# Designing a minibinder against YfaZ

The target is YfaZ from Oceanospirillaceae.

Target sequence: MKAPISHKLSSALTLACAVAFSASAQAGDFELQLSDDSVYAEVSSPDSTPMRFSAGYLYHEDSRNVMNLDFHAQNKSSFQGNDTHVGLGMKGIGYHEHNLDGLGMGLGGFGEIELNQVPGLSLGGSLHYSPSILTFSDVDDFLWLEAYSNYAVMPNAAVQFGYRYIKADMEEGKDRSLESSAFLGIRFQF

Starting minibinder: SFFFNRSKLRRLQRKAAGGGDDAEALEAAEEAEMRRVFEQMLKISIPMLKSLAKKLEDKAGGDDDLLEEAAILYSMASALEALYDIQFN

The predicted pose of the binder on its target:
């Protein structure tokens, strides 16, 4: 029997393709990120409007699924000659695993800075936090944190390397890490 | 960067399709609207985070977990204050 990773990779590629076809109609961004035991795909609306919407899906090999819908006010500016892109808003998440479900609304945002000293290189991160009064089901709070770098390899494409951490605290004191891994990925602009 | 290239490409495409002066004016208006909306969202979000943190403090009754949640929200509000200063001052 072939290893489960090859079946899960095929499923994730099928999902990523479906998401990419949907995104191409709106001239936005697509990201695909791979880690040891998970695949994440995300589509985002253009960075030229006041509000940016994103939808993402994280598939983990233990049949853990995390979906997110993001809503951010965004701005592009500069800092000491470096182009910046920031967003402020919320990330709704839903996750499902055999015996656990969770819903939450995280507050926070993202930031990216293009380093003028290293052409093509940008650094970024995001933080979204859901206090207990914004979570539902079995979840007390959650934290979704990312830090990453992008290196442009084409005018409309970059490779990514980063780290993603997602933690949900459960009622009655049982904490659950939903994701904690380095990833390698791509970002396409359509 | 990836975002820089898309914005420049879209500018060039609009200029070619719609005539330069009108396309440039529309793009400038879009950028100004983004900045205006973002500033308003920051101005609203900072007191909202502080209010939410205060609600958690009032609910805590000595519960260290709720106090920690409030501290995180206060820290996020402080970070947004710094962002406001960088972006608009």
């Amino acid at each position: 029997m072939k290893a489960p990773i090859s079946h899960k990779l095929s499923s994730a590629l099928t999902l990523a393709c479906a998401v990419a076809f949907s995104a191409s109609a709106q001239a936005g961004d697509f990201e695909l990120q791979l880690s040891d035991d998970s695949v994440y795909a995300e589509v985002s609306s253009p960075d030229s409007t006041p509000m940016r919407f994103s939808a993402g899906y994280l598939y983990h090999e233990d049949s853990r699924n995390v979906m997110n819908l993001d809503f951010h006010a965004q701005n592009k500016s500069s800092f000491q000659g470096n182009d910046t892109h920031v967003g402020l808003g919320m990330k709704g998440i839903g996750y499902h695993e055999h015996n656990l479900d969770g819903l939450g609304m995280g507050l926070g945002g993202f930031g990216e800075i293009e380093l003028n000293q290293v052409p093509g290189l940008s650094l970024g991160g995001s933080l979204h936090y859901s206090p207990s009064i914004l979570t539902f089901s079995d979840v007390d709070d959650f934290l979704w944190l990312e830090a990453y770098s992008n290196y442009a390899v084409m005018p409309n494409a970059a490779v990514q390397f980063g780290y993603r951490y997602i933690k949900a605290d459960m009622e009655e004191g049982k904490d659950r890490s939903l994701e904690s891994s380095a990833f390698l990925g791509i970002r396409f602009q359509f | 960067s990836f975002f820089f290239n898309r914005s420049k490409l879209r500018r060039l495409q609009r200029k070619a399709a719609g005539g330069g002066d009108d396309a440039e004016a529309l793009e400038a208006a879009e950028e100004a609207e983004m900045r205006r909306v973002f500033e308003q969202m920051l101005k609203i979000s900072i007191p909202m985070l502080k209010s939410l943190a205060k609600k958690l403090e009032d609910k805590a009754g000595g519960d260290d977990d709720l106090l920690e949640e409030a501290a995180i929200l206060y820290s996020m509000a402080s970070a947004l204050e710094a962002l406001y200063d960088i972006q608009f001052n």

All structures and binding outcomes here are computed predictions, not experimental measurements.

## 1. R6→F/E33→F

This variant ranks far worse than the starting design. In the binder's first helix, F6 keeps the arginine's contact with target Q189 and adds a backbone hydrogen bond to it. In the second helix, F33 settles against target P50, which the glutamate only grazed. Binder M34 loses target K76, but the contacts do not explain so large a drop.

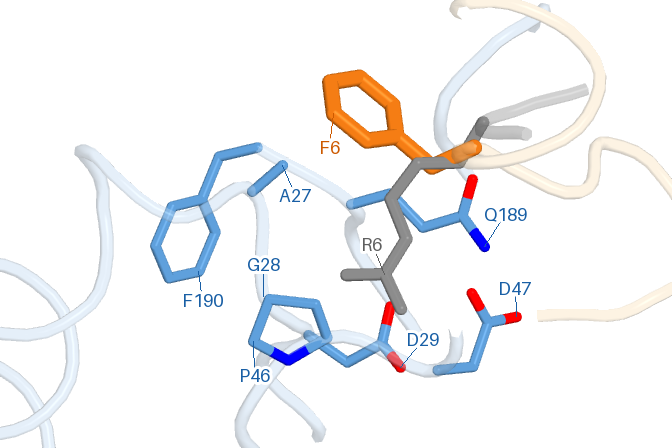
R6→F near target Q189 and F190, with the old side chain gray, the new one orange and target residues blue. Each close-up shows one of several predicted models, with close polar atoms joined by dashes; some don't hold up in repeat predictions, and the text doesn't count them.

## 2. F3→N/R10→G

These first-helix changes leave the ranking about the same. Binder F3 lay against target R187, whereas the small, polar asparagine finds no lasting partner. Position 10 has none before or after. The ring's contact with R187 appears dispensable.

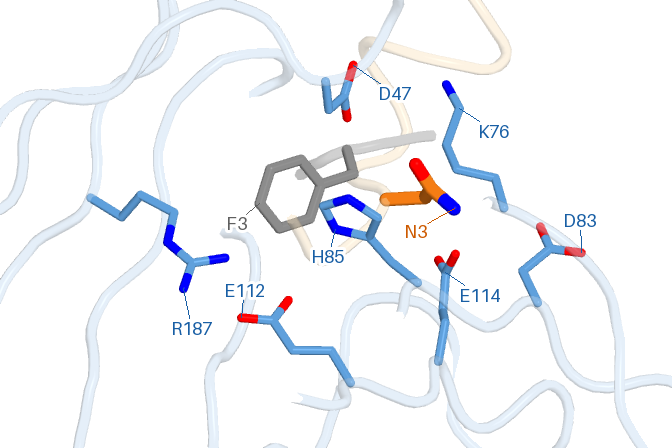
F3→N with target E112, E114 and R187.

## 3. N5→Q/R6→Q/E30→D

The ranking again holds roughly level. Binder Q6 rests against target Q189 as the arginine did, suggesting that this contact needs no positive charge. Positions 5 and 30 stay free of the target, and binder M34 loses target N75 at no evident cost.

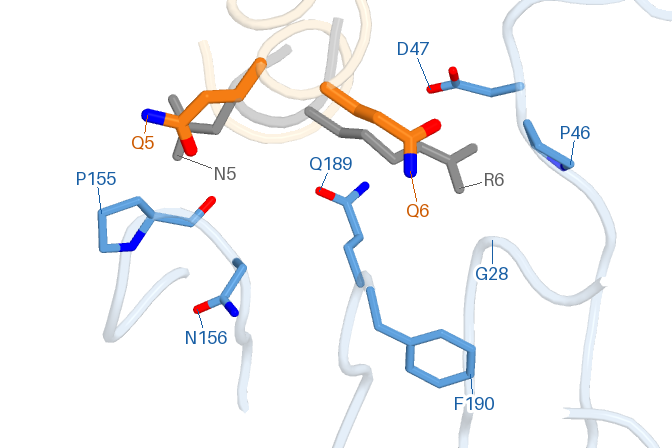
R6→Q and N5→Q with target P155, N156 and Q189.

## 4. M34→L/E69→S/Q87→T

Together these changes are predicted to destabilize the complex severely, and the binder can no longer be placed reliably. Binder M34 had nestled between target S48–P50 and Q74–K76. In the third helix, E69 lay against target Y129 and hydrogen-bonded to S132, while Q87 bonded to target N75. Branched leucine may fit less well than flexible methionine, and serine and threonine may fall short of their partners, but these effects cannot be separated.

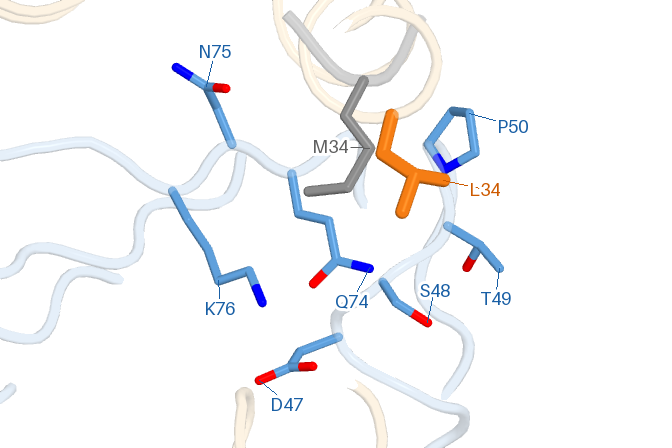
M34→L, overlaid on the earlier pose, among target S48–P50 and Q74–K76.

## 5. F3→Y/F4→S

This pair ranks about level with the starting design. Binder Y3 only brushes target E114, R187 and Q189, replacing the phenylalanine's firmer contact with R187. Position 4 skims target E114 with either side chain, so its ring seems to contribute little.

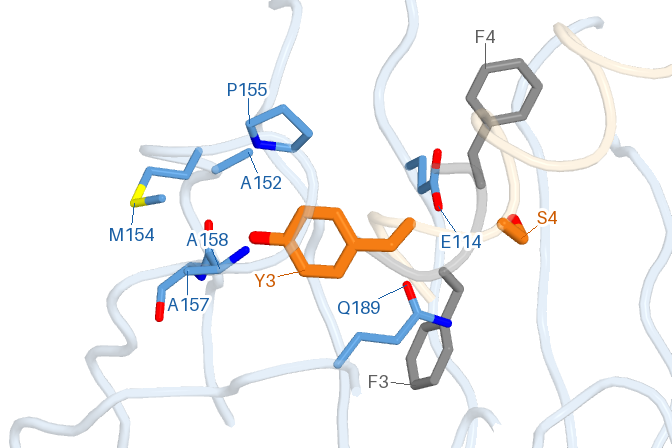
F3→Y and F4→S near target E114, A158 and Q189.

## 6. F38→N/I86→A/F88→M

The variant ranks much worse. Binder F38, in the second helix, covered target strand segments A73–N75 and V86–L88, whereas asparagine reaches only N75. Near the binder's C-terminus, A86 loses target F79, M88 loses a faint contact with target N75, and Q87 no longer bonds to N75. Losing the broad aromatic contact is a plausible cause, though it is not isolated.

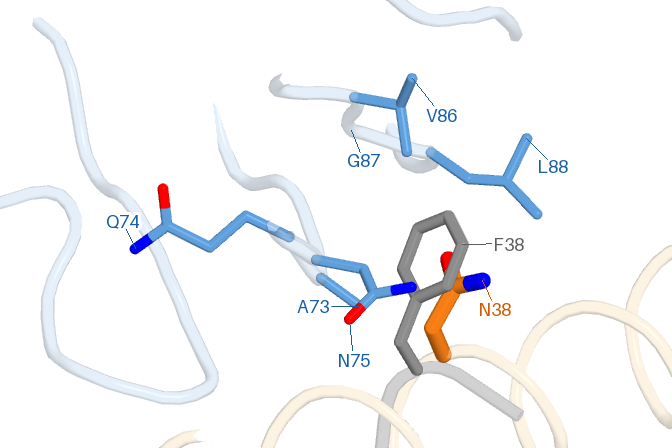
F38→N against target A73–N75 and V86–L88.

## 7. S45→Q/E69→Q

These changes are predicted to stabilize the complex, and the variant becomes the best design so far. Binder S45 hardly reached target L88; the longer glutamine lies against it and hydrogen-bonds to the backbone of target G89. Binder Q69 keeps the contact with target Y129 and the bonds to S132's side chain and backbone. It also touches target D141, whose negative charge probably repelled the glutamate. Elsewhere, binder M41 gains target L88 and L56 gains I133, while M76 loses L107. Either change could account for the improvement.

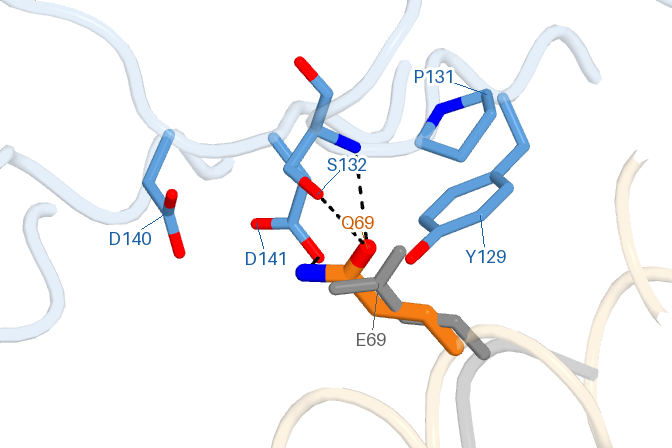
E69→Q with target Y129, S132 and D141.

## 8. Q69→N/L80→W

Against the new best design so far, this variant ranks far worse. The shorter binder N69 hydrogen-bonds to target Y129 and D141 but gives up S132. Also in the third helix, W80 retains the leucine's contact with target L88 and extends to G108. The lost bonds or the indole's bulk may outweigh the added contacts.

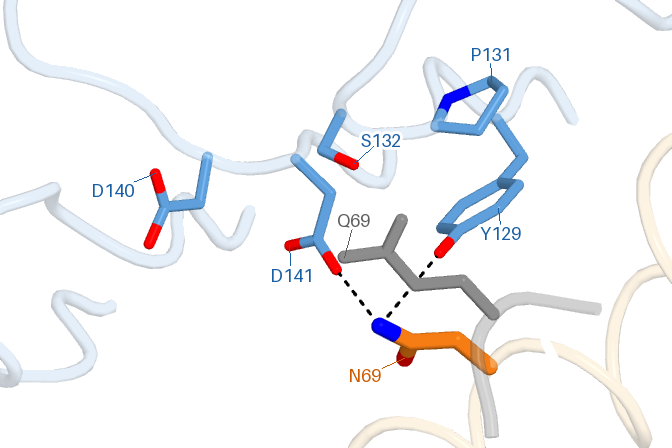
Q69→N with target Y129, S132 and D141.

## 9. F2→I/Q45→N

Predicted stability is essentially unchanged. Binder F2 had no lasting partner in the best design so far, while I2 touches target E114 and bonds to it through its own backbone. Binder N45 keeps target L88 but loses the G89 bond. Either that bond matters little or gains elsewhere offset it.

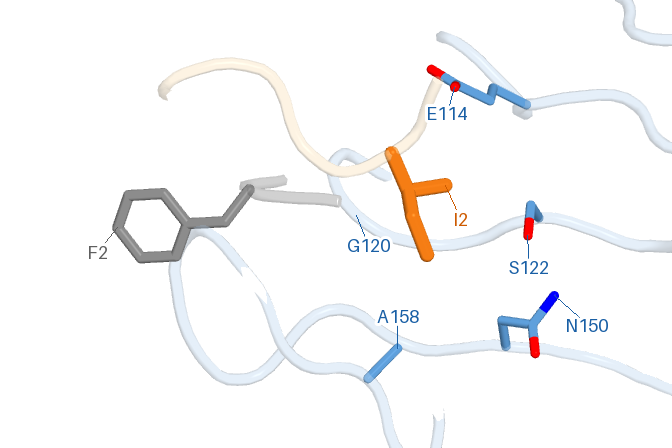
F2→I near target E114, with the old binder overlaid on the new pose.

## 10. M41→F/K59→E/L73→A

A large destabilization is predicted. Binder F41 keeps the methionine's contacts with target A73 and L88 and adds G89. Position 59 reverses charge but still only grazes target I133. In the binder's third helix, alanine loses the leucine's hold on target Y129 and P131. That hydrophobic loss is a likely cause, although a rigid ring at 41 could also fit poorly.

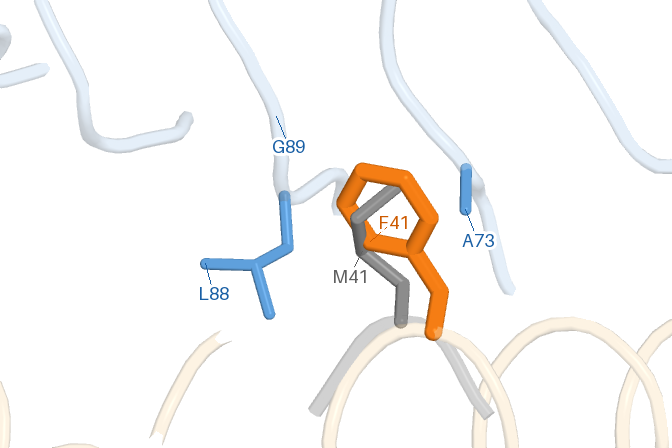
M41→F with target A73, L88 and G89.

## 11. F2→L/M48→L/Q87→M

This variant ranks better, and all three changes are carried forward in the best design so far. Binder L2 lightly touches target E114. In the second helix, L48 meets target L107 as the methionine did, while position 87 remains at the fringe of target N75. Binder F3 gains target A158, and the backbone of binder R35 bonds to target N75. These small shifts do not clearly explain the gain.

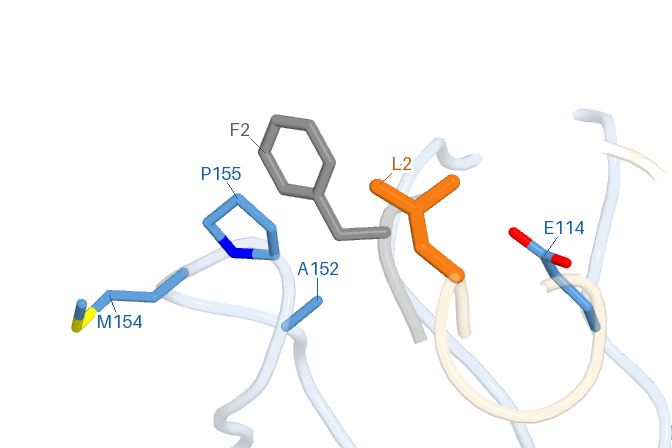
F2→L with target E114, M154 and P155.

## 12. F4→S/R35→N

The ranking scarcely moves. Binder position 4 trades a glancing contact with target Q189 for one with E114. Binder N35 hydrogen-bonds to target N75, replacing the arginine's backbone bond. Binder L2 gains target E114 and A158 as firmer partners, while binder K8 loses its salt bridge with target D83.

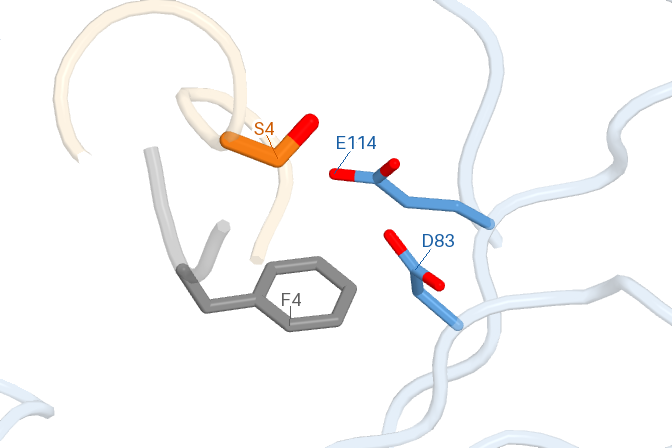
F4→S near target D83 and E114, with the old binder overlaid on the new pose.

## 13. F3→Y/L80→D

These changes are predicted to be roughly neutral. Binder Y3 keeps target N156–A158 and Q189, exchanges R187 for A152 and P155, and adds a backbone bond to Q189. Binder D80 nearly loses the leucine's contact with target L88. Tolerance of a charge here suggests that position 80 is peripheral, though first-helix gains may mask a cost.

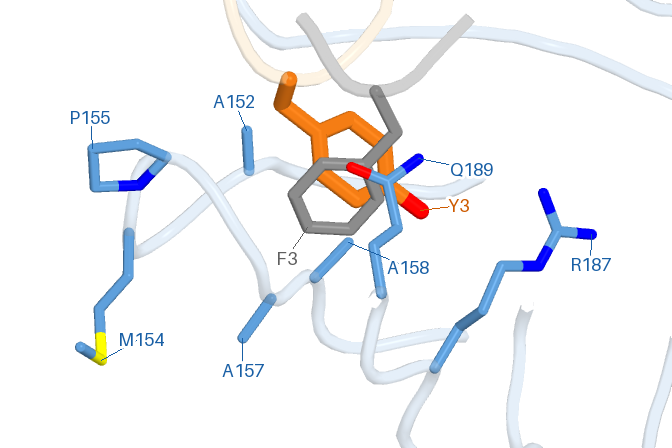
F3→Y with target P155, A158, R187 and Q189.

## 14. F38→L/L42→F/Q69→M

The variant ranks far below the best design so far, and its position on the target is uncertain. Binder F38 and L42 had both pressed against target L88, and swapping them moves the ring one helical turn. Methionine at binder position 69 cannot reproduce the amide's bonds to target S132. Hydrophobicity alone seems insufficient, though no single change can be blamed.

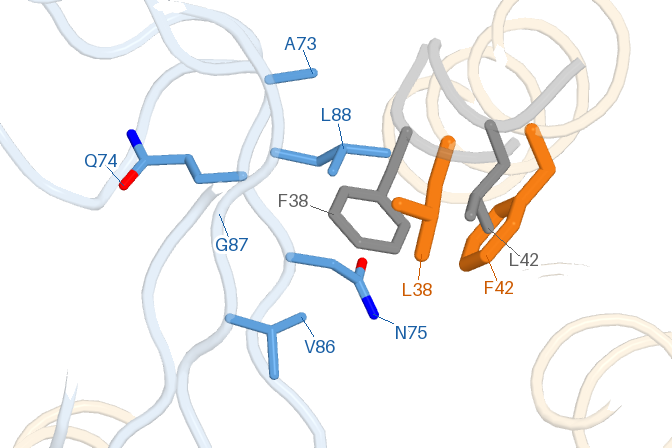
F38→L and L42→F, overlaid on the earlier pose, beside target A73–N75 and V86–L88.

## 15. Q40→E/Y74→R

Adding these charges makes little difference to the ranking. Binder positions 40 and 74, in the second and third helices, form no persistent target contacts before or after, which probably explains their tolerance.

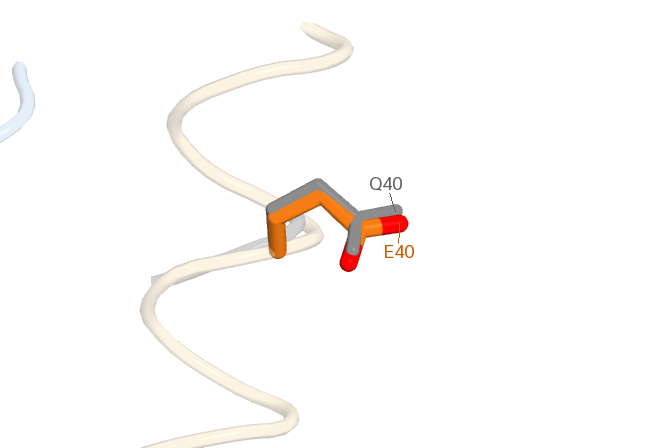
Q40→E, with no target residue close enough to show.

## 16. E31→K/Q45→R/L56→Y

These second-helix changes are predicted to destabilize the complex sharply, leaving no dependable binding arrangement. Binder E31 had skimmed target N75, Q45 had engaged L88 and G89, and L56 had rested on I133. A long, charged arginine may suit the nonpolar surroundings of L88 poorly, and tyrosine may crowd I133, but both ideas are inferences.

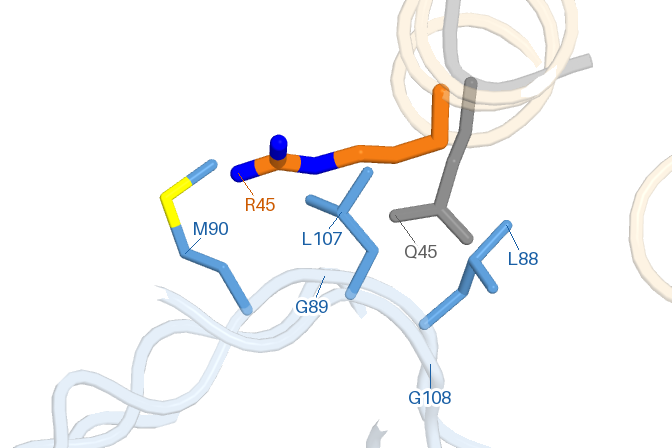
Q45→R, overlaid on the earlier pose, near target L88, G89 and L107.

## The final design and what YfaZ favors

Variant 11 is the best overall. It carries F2→L/S45→Q/M48→L/E69→Q/Q87→M, ranks far better than the start and has a confidently predicted interface.

Final sequence: SLFFNRSKLRRLQRKAAGGGDDAEALEAAEEAEMRRVFEQMLKIQIPLLKSLAKKLEDKAGGDDDLLEQAAILYSMASALEALYDIMFN

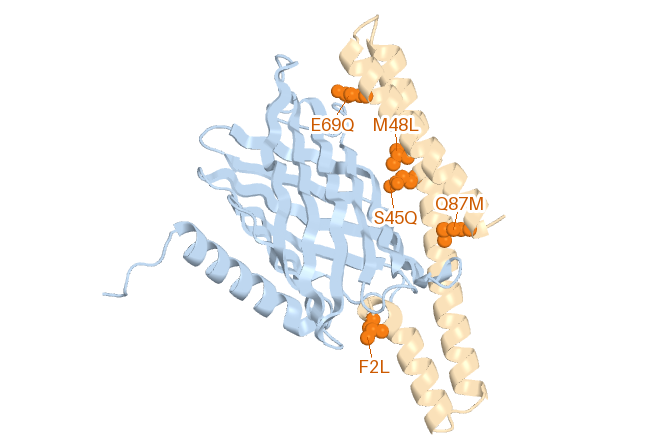
The final complex, with the target pale blue, the binder pale orange and side chains that differ from the start as orange spheres.

The predictions favor a largely hydrophobic face on the binder's second and third helices. Flexible M34 fits between target P50 and Q74, aromatic F38 spans A73–N75 and V86–L88, and M41 and L42 cover L88. Binder leucines 48 and 49 meet target L107, and leucines 52 and 56 meet I133. Binder I72, L73 and M76 surround target Y129.

Neutral amides are favored at two binder positions. Q69 bonds to target S132 without placing a negative charge beside D141, and every variant that shortens it or makes it nonpolar ranks far worse. Q45 reaches the backbone of target G89, although a variant with asparagine ranks similarly.

The predictions argue against shrinking binder F38 or L73, branching M34, or adding bulk at 41, 42, 45, 56 or 80. Each warning comes from combined changes and is therefore provisional. Binder positions 3, 4, 40 and 74 look more forgiving, and extra first-helix contacts do not reliably improve the ranking.